Interviewer: The target is a YjcQ family protein from Limosilactobacillus fermentum: MGSNDFFTVAYKILSYLKYYYEHGEQPDPGVINERTLLISKAQYVETLRMLSDHNYIEGVTFTHTKEGVLYSFQDARITIEGLEYLAENSMMQKAFRIFKS

The starting nanobody, numbered sequentially rather than by an antibody scheme, is: QVQLVESGGGLVQPGGSLRLSCAASGFPFQFWNMYWVRQPPGKGLEWVSGITAWDGRTIYADSVEGRFTIIRDNDKKMVYLQMTSLKTEDTAVYYCAKGVDRGGRYRLDYEGQGTQVTVSS

Predicted complex (target, then binder):
Amino acid sequence: MGSNDFFTVAYKILSYLKYYYEHGEQPDPGVINERTLLISKAQYVETLRMLSDHNYIEGVTFTHTKEGVLYSFQDARITIEGLEYLAENSMMQKAFRIFKS
Amino acid sequence: QVQLVESGGGLVQPGGSLRLSCAASGFPFQFWNMYWVRQPPGKGLEWVSGITAWDGRTIYADSVEGRFTIIRDNDKKMVYLQMTSLKTEDTAVYYCAKGVDRGGRYRLDYEGQGTQVTVSS
Repeated sequence: MGSNDFFTVAYKILSYLKYYYEHGEQPDPGVINERTLLISKAQYVETLRMLSDHNYIEGVTFTHTKEGVLYSFQDARITIEGLEYLAENSMMQKAFRIFKS
Repeated sequence: QVQLVESGGGLVQPGGSLRLSCAASGFPFQFWNMYWVRQPPGKGLEWVSGITAWDGRTIYADSVEGRFTIIRDNDKKMVYLQMTSLKTEDTAVYYCAKGVDRGGRYRLDYEGQGTQVTVSS
């Protein structure tokens, strides 16, 4: 699974939703999902759940069935908290590189 | 508007090389997995190669593995297909396509006119 740990997948999801926030468009769930990211459905669902629980994204719904958890990404959108998370991690990485040099 | 504009085709002898280009616009290119497909004379479309959006993983049809290289440049919103060791059976119209997953069905959406590659003695 290359470099598809939680933070990498979260970054991809947040970056994708940030684009649609900036352009006032609705995201296409067929562009980013477990199959296009080459990760398991379990990992993708858990990442979505954790991002939702921390209020970094909203509009994702989860439906519990006898055969597992279904999710809907169609109305997903990034929150102010998610935008701040992206900005802070980028700034921390830049500050860390400057300090090391 | 979504646009995919292919170029770089031409007439080349067997064993020759050619580089195809695809200029993309009208969508957030950096997030889409991108592909090349081709249509040989009198036949349907066949998949040639793909490259993933994030990790840049490349995949190839068995018939072109080792001879073709797909490359993407997110800054320029370009996809390339470097073709070497060309064979007459590579003769086709080549299209650039973007991938989307609709309910578990992976679809390749192509919009351009394609670019003709002709490999002939």

Designer: All structures and binding effects here are model predictions, so experiments might show something different.

Interviewer: With serine in place of the binder's Asn33, does binding suffer?

Designer: Yes, predicted binding suffers. Asn33 only grazes the target's Thr36, yet with serine the model finds no reliable placement for the binder. Perhaps the shorter side chain cannot reach that helical residue. The starting design remains the parent, the one we build on.

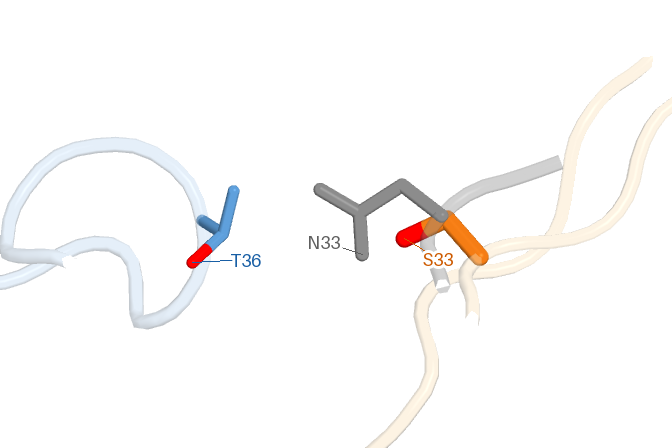
Serine in place of binder Asn33, near target Thr36, with the old side chain gray, the new one orange and target residues blue. Each close-up shows one of several predicted models, with close polar atoms joined by dashes; only those that persist from model to model count as bonds in the text.

Interviewer: What do glutamate in place of Asp55, isoleucine in place of Val100 and tryptophan in place of Arg102 do to binding?

Designer: They greatly weaken predicted binding. In the parent, Asp55 and Arg102 form salt bridges with the target's Lys12 and Asp28, respectively, while Val100 rests on its Gly30. Tryptophan cannot supply arginine's charge, which may matter, but the new pose is uncertain and no single edit can be blamed.

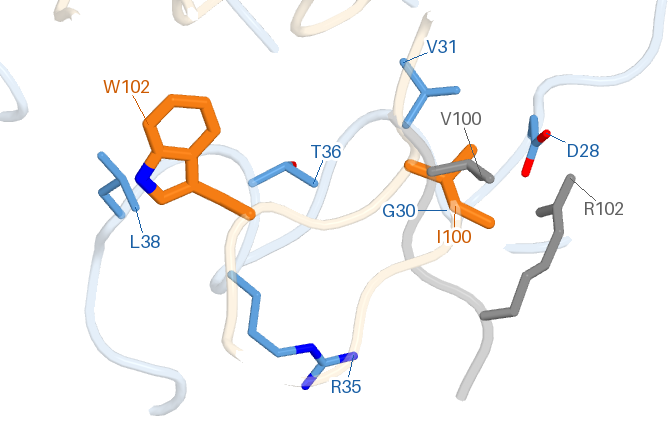
Tryptophan in place of Arg102 and isoleucine in place of Val100, overlaid on the parent's pose near target Asp28 and Gly30.

Interviewer: Say we put leucine in place of Gly104. Gain, loss or no real change?

Designer: A large predicted loss. Gly104 just brushes the target's Arg35, and the leucine design has no dependable pose. So faint a contact explains little, though glycine may permit a loop shape or close approach that a side chain prevents.

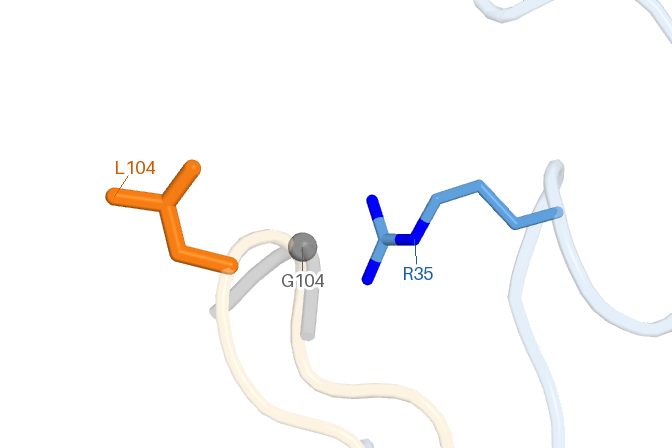
Leucine in place of Gly104, beside target Arg35.

Interviewer: Would the design with leucine in place of Asp101 bind more weakly than the parent, or more strongly?

Designer: Far more weakly, the model predicts. Asp101 lies against the target's Gly30, Asn33 and Arg35. It makes a backbone-to-backbone hydrogen bond with the glycine, a hydrogen bond with the asparagine and a salt bridge with the arginine. Leucine has a similar shape but no polar side-chain atoms, which may be why no convincing complex emerges.

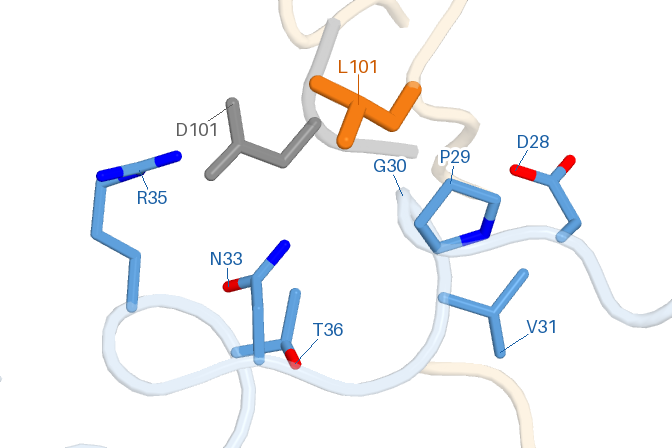
Leucine in place of Asp101, overlaid on the parent's pose near target Gly30, Asn33 and Arg35.

Interviewer: If we put asparagine in place of Phe31, does binding suffer?

Designer: Yes, predicted binding suffers badly. The parent's ring nestles against Ser15, Tyr16 and Tyr19 on a target helix. Small, polar asparagine probably cannot cover that largely aromatic surface, and the binder's position becomes uncertain.

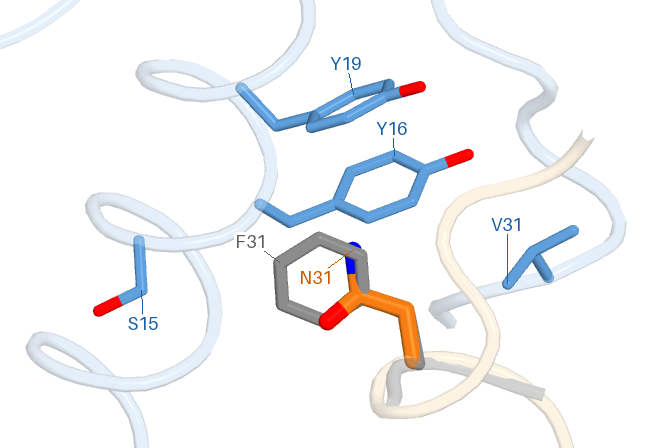
Asparagine in place of Phe31, overlaid on the parent's pose near target Ser15, Tyr16 and Tyr19.

Interviewer: What happens with alanine in place of Pro28, alanine in place of Val100 and histidine in place of Gly104?

Designer: Modelled binding weakens sharply. In the parent, Pro28 leans on the target's Tyr19, Val100 meets its Gly30 and Gly104 skims its Arg35. The edits trim nonpolar surface and add bulk where there is none, but their effects cannot be separated, and there is no trustworthy pose to inspect.

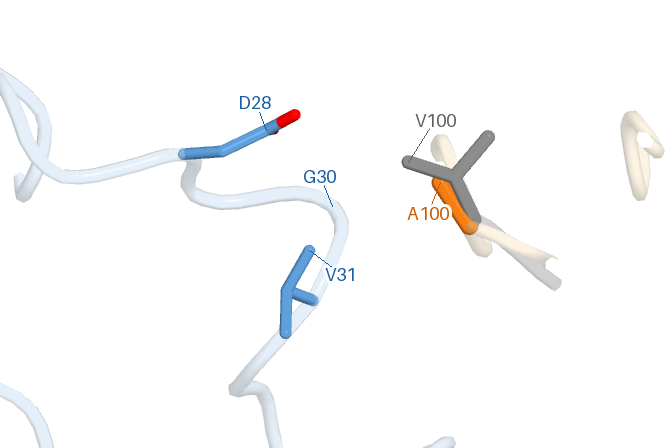
Alanine in place of Val100, near target Asp28, Gly30 and Val31.

Interviewer: Say we combine tyrosine in place of Trp32, phenylalanine in place of Thr52 and isoleucine in place of Tyr106. Gain, loss or no real change?

Designer: A predicted gain, and this design becomes the parent. Tyr32 keeps the tryptophan's contact with the target's Val31. Phe52 settles against the target's Leu38, which threonine hardly reaches. Ile106 has no consistent partner, whereas the tyrosine lightly touches the target's Thr36. Better hydrophobic cover of Leu38 is a plausible reason, although the gain belongs to the three edits together.

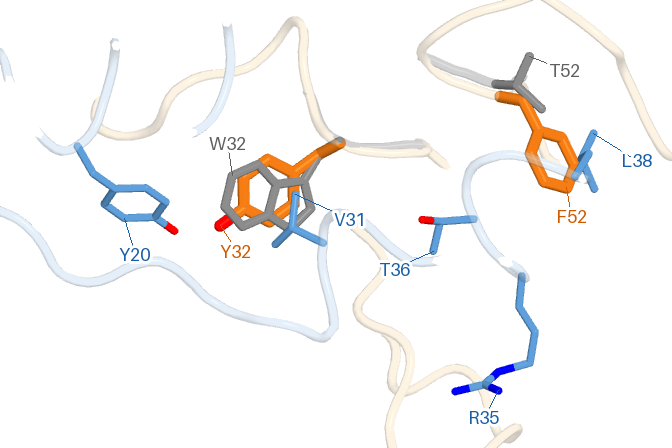
Tyrosine in place of Trp32 and phenylalanine in place of Thr52, near target Val31 and Leu38.

Interviewer: Would binding be weaker or stronger with methionine in place of Phe31, tyrosine in place of Phe52 and alanine in place of Gly104?

Designer: Much weaker, by prediction, with no settled pose. Methionine removes the ring facing the target's Tyr16 and Tyr19, tyrosine brings a hydroxyl toward its nonpolar Leu38, and alanine may restrict the binder loop near its Arg35. Any of these could contribute.

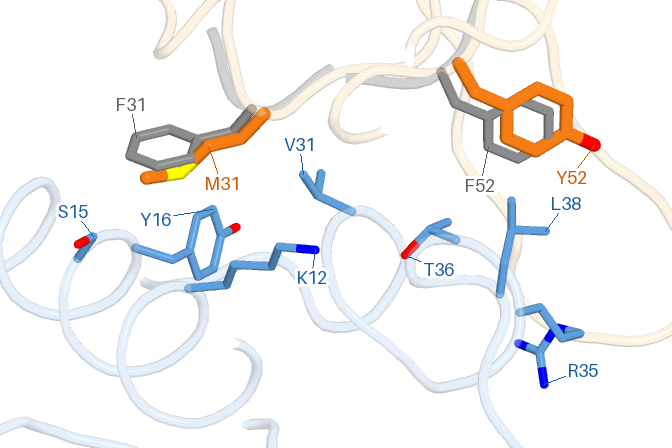
Methionine in place of Phe31 and tyrosine in place of Phe52, near target Ser15, Tyr16 and Leu38.

Interviewer: With phenylalanine in place of Trp54, does binding suffer?

Designer: No, predicted binding actually improves. Tryptophan contacts the target's Lys12, Leu37 and Phe99. Phenylalanine keeps Lys12 and Phe99 but exchanges Leu37 for Tyr11 and Ile32, suggesting that the smaller ring fits better among these side chains. Elsewhere, the binder's Asp55 gains a hydrogen bond to target Ser3, while its Arg57 stops resting on target Leu38. This design is the new parent.

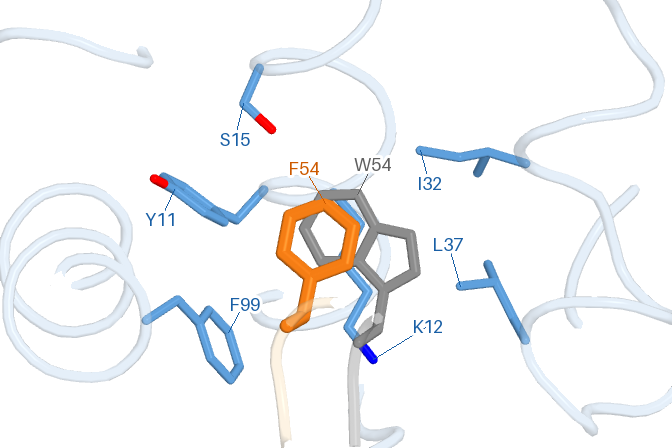
Phenylalanine in place of Trp54, among target Tyr11, Lys12, Ile32, Leu37 and Phe99.

Interviewer: What do methionine in place of Phe31, serine in place of the binder's Asn33 and asparagine in place of Val100 do?

Designer: They weaken computed binding severely. In this parent, Phe31 reaches the target's Ile32 as well as the helix, binder Asn33 hydrogen-bonds to the backbone of target Thr36, and Val100 still meets target Gly30. The edits put all these contacts at risk, and the model cannot place the design reliably.

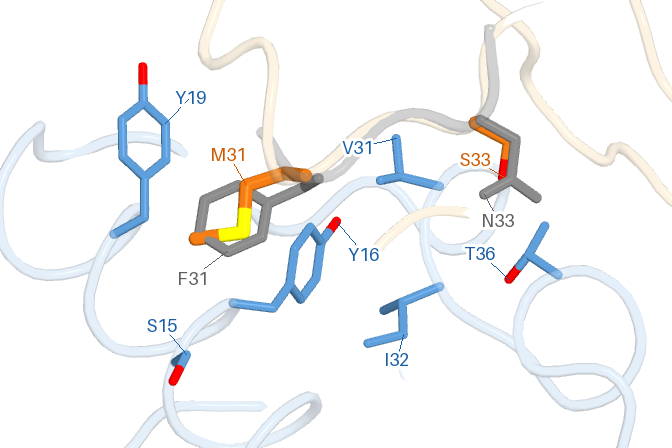
Methionine in place of Phe31 and serine in place of binder Asn33, near target Tyr16, Tyr19, Ile32 and Thr36.

Interviewer: Say we put tyrosine in place of Asp101. Gain, loss or no real change?

Designer: A large predicted loss. Tyrosine retains the backbone hydrogen bond to the target's Gly30 and still lies against its Gly30, Asn33 and Arg35. However, the hydrogen bond to that asparagine and the salt bridge to Arg35 disappear, as does binder Asp55's bond to target Ser3. Filling the space is apparently not enough without the carboxylate.

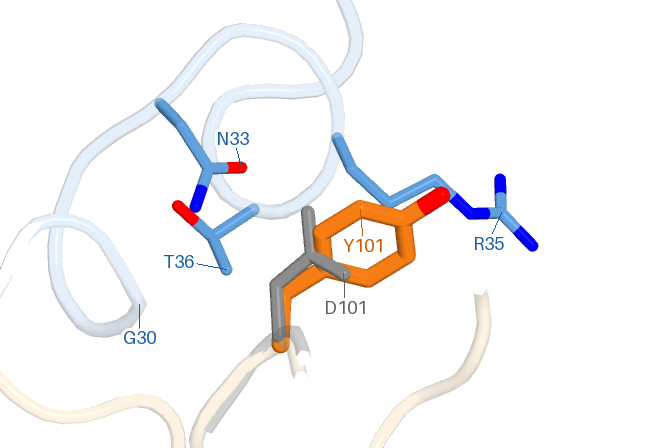
Tyrosine in place of Asp101, near target Gly30, Asn33 and Arg35.

Interviewer: Would a design with alanine in place of Tyr32, aspartate in place of Phe52 and leucine in place of Val100 bind more weakly or more strongly?

Designer: It is expected to bind far more weakly, and its pose is unresolved. The parent's two rings cover the target's Val31 and Leu38. Alanine offers little surface, and aspartate sets a charge beside a hydrocarbon side chain. Leucine may also fit differently against target Gly30.

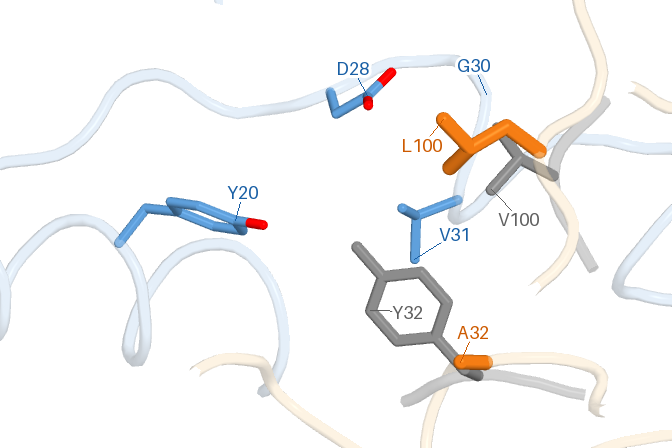
Leucine in place of Val100 and alanine in place of Tyr32, near target Gly30 and Val31.

Interviewer: If glutamate in place of Asp55 is the only edit, does binding suffer?

Designer: No, predicted binding holds about steady. Aspartate's hydrogen bond to the target's Ser3 gives way to a salt bridge with its Lys12, and binder Ile106 now meets target Arg35. The exchange seems roughly even, so the parent keeps aspartate. This hints that the edits at 100 and 102 drive the loss in the earlier design containing glutamate, though that has a different parent.

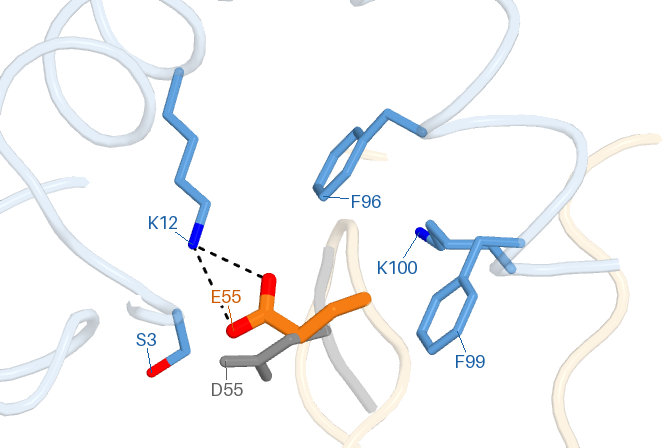
Glutamate in place of Asp55, near target Ser3 and Lys12.

Interviewer: What does aspartate in place of Phe31 do to binding?

Designer: It weakens it greatly in the model, leaving no credible pose. The ring's contacts with target Ser15, Tyr16, Tyr19 and Ile32 offer no positive partner for an acid. As with asparagine, lost packing is a likely cause, perhaps compounded by the cost of burying a charge.

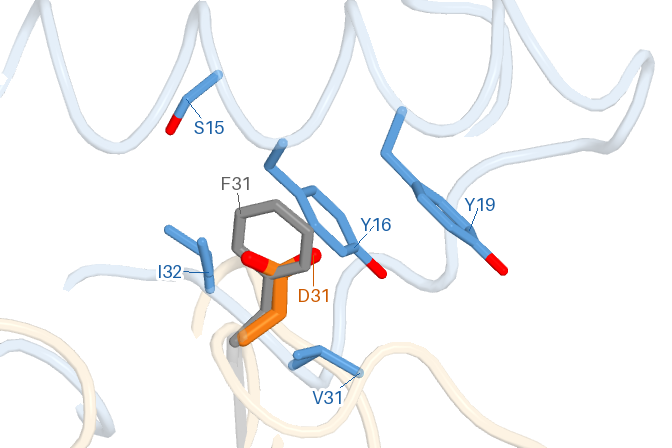
Aspartate in place of Phe31, overlaid on the parent's pose near target Ser15, Tyr16, Tyr19 and Ile32.

Interviewer: Say we introduce tryptophan in place of Tyr32, arginine in place of Asp101 and serine in place of Arg105. Gain, loss or no real change?

Designer: A large computed loss, with no clear binding arrangement. Tryptophan contacts the target's Val31 in the starting design, just as tyrosine does, and Arg105 has no lasting target contact. Reversing the charge opposite target Arg35 is therefore the main suspect, though this design does not isolate it.

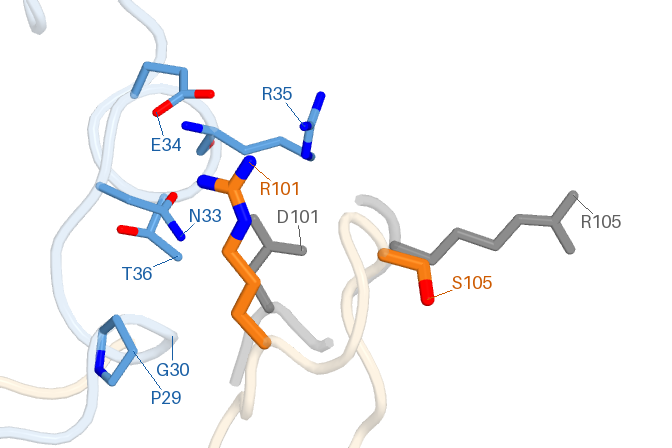
Arginine in place of Asp101 and serine in place of Arg105, overlaid on the parent's pose near target Asn33, Glu34 and Arg35.

Interviewer: Would tyrosine in place of Phe54 make binding weaker or stronger?

Designer: Far weaker, according to the prediction. The ring stays against the target's Lys12 but leaves Tyr11, Ile32 and Phe99 for Thr8 and Leu37. Binder Asp55 also loses its hydrogen bond to target Ser3. The added hydroxyl may be too long or too polar for the spot phenylalanine occupies.

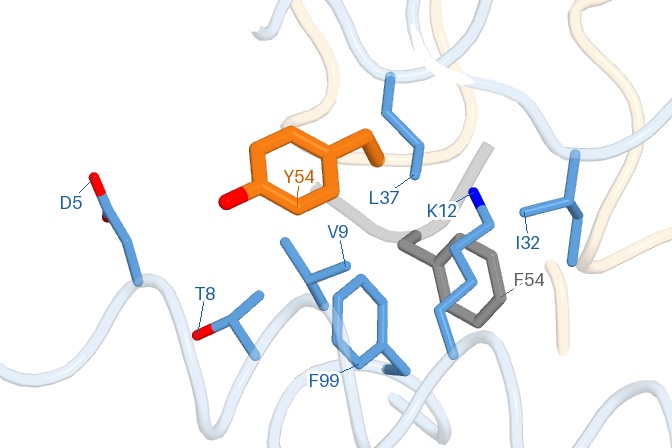
Tyrosine in place of Phe54, near target Thr8, Lys12, Ile32, Leu37 and Phe99.

Interviewer: With aspartate in place of the binder's Asn33, leucine in place of Phe52 and leucine in place of Asp101, does binding suffer?

Designer: Yes, predicted binding falls steeply, and the pose is in doubt. Aspartate lacks the amide that may donate the hydrogen bond to target Thr36's backbone, and Leu52 offers less surface to target Leu38. Leu101 cannot form the salt bridge with target Arg35, and is already very costly alone in the starting design.

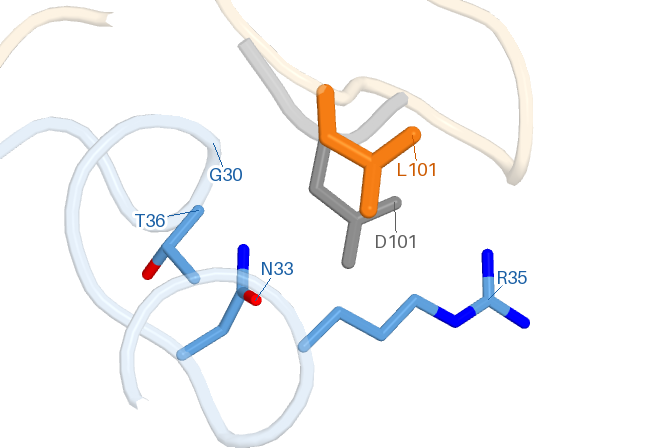
Leucine in place of Asp101, near target Gly30, Asn33, Arg35 and Thr36.

Interviewer: Which design ranks best overall?

Designer: The one carrying Tyr32, Phe52, Phe54 and Ile106. Its predicted binding is far better than the starting design's, with moderate confidence in the modelled interface. Its sequence is: QVQLVESGGGLVQPGGSLRLSCAASGFPFQFYNMYWVRQPPGKGLEWVSGIFAFDGRTIYADSVEGRFTIIRDNDKKMVYLQMTSLKTEDTAVYYCAKGVDRGGRIRLDYEGQGTQVTVSS

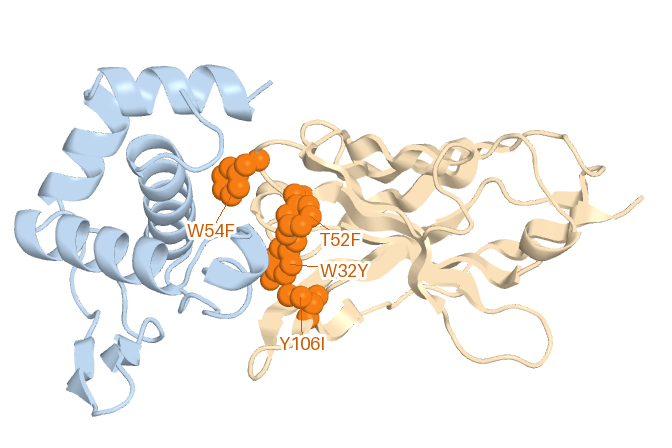
The whole final complex, with the target pale blue, the binder pale orange and side chains that differ from the start as orange spheres.

Interviewer: What does this target want from a binder?

Designer: The predictions favor phenylalanine at binder position 31, against the target's Tyr16 and Tyr19, and at 54, among its Tyr11, Lys12, Ile32 and Phe99. They favor aspartate at 101, bonding with the target's Asn33 and Arg35, along with asparagine at binder position 33 and glycine at 104.

The binder's Tyr32 and Phe52 cover target Val31 and Leu38, with Pro28, Val100 and the salt-bridging Arg102 in support, although evidence for these comes only from combined edits. Position 55 accepts either acid.

The predictions argue against small polar or acidic residues at 31, losing the carboxylate at 101, serine at 33, bulk at 104, and tryptophan or especially tyrosine at 54.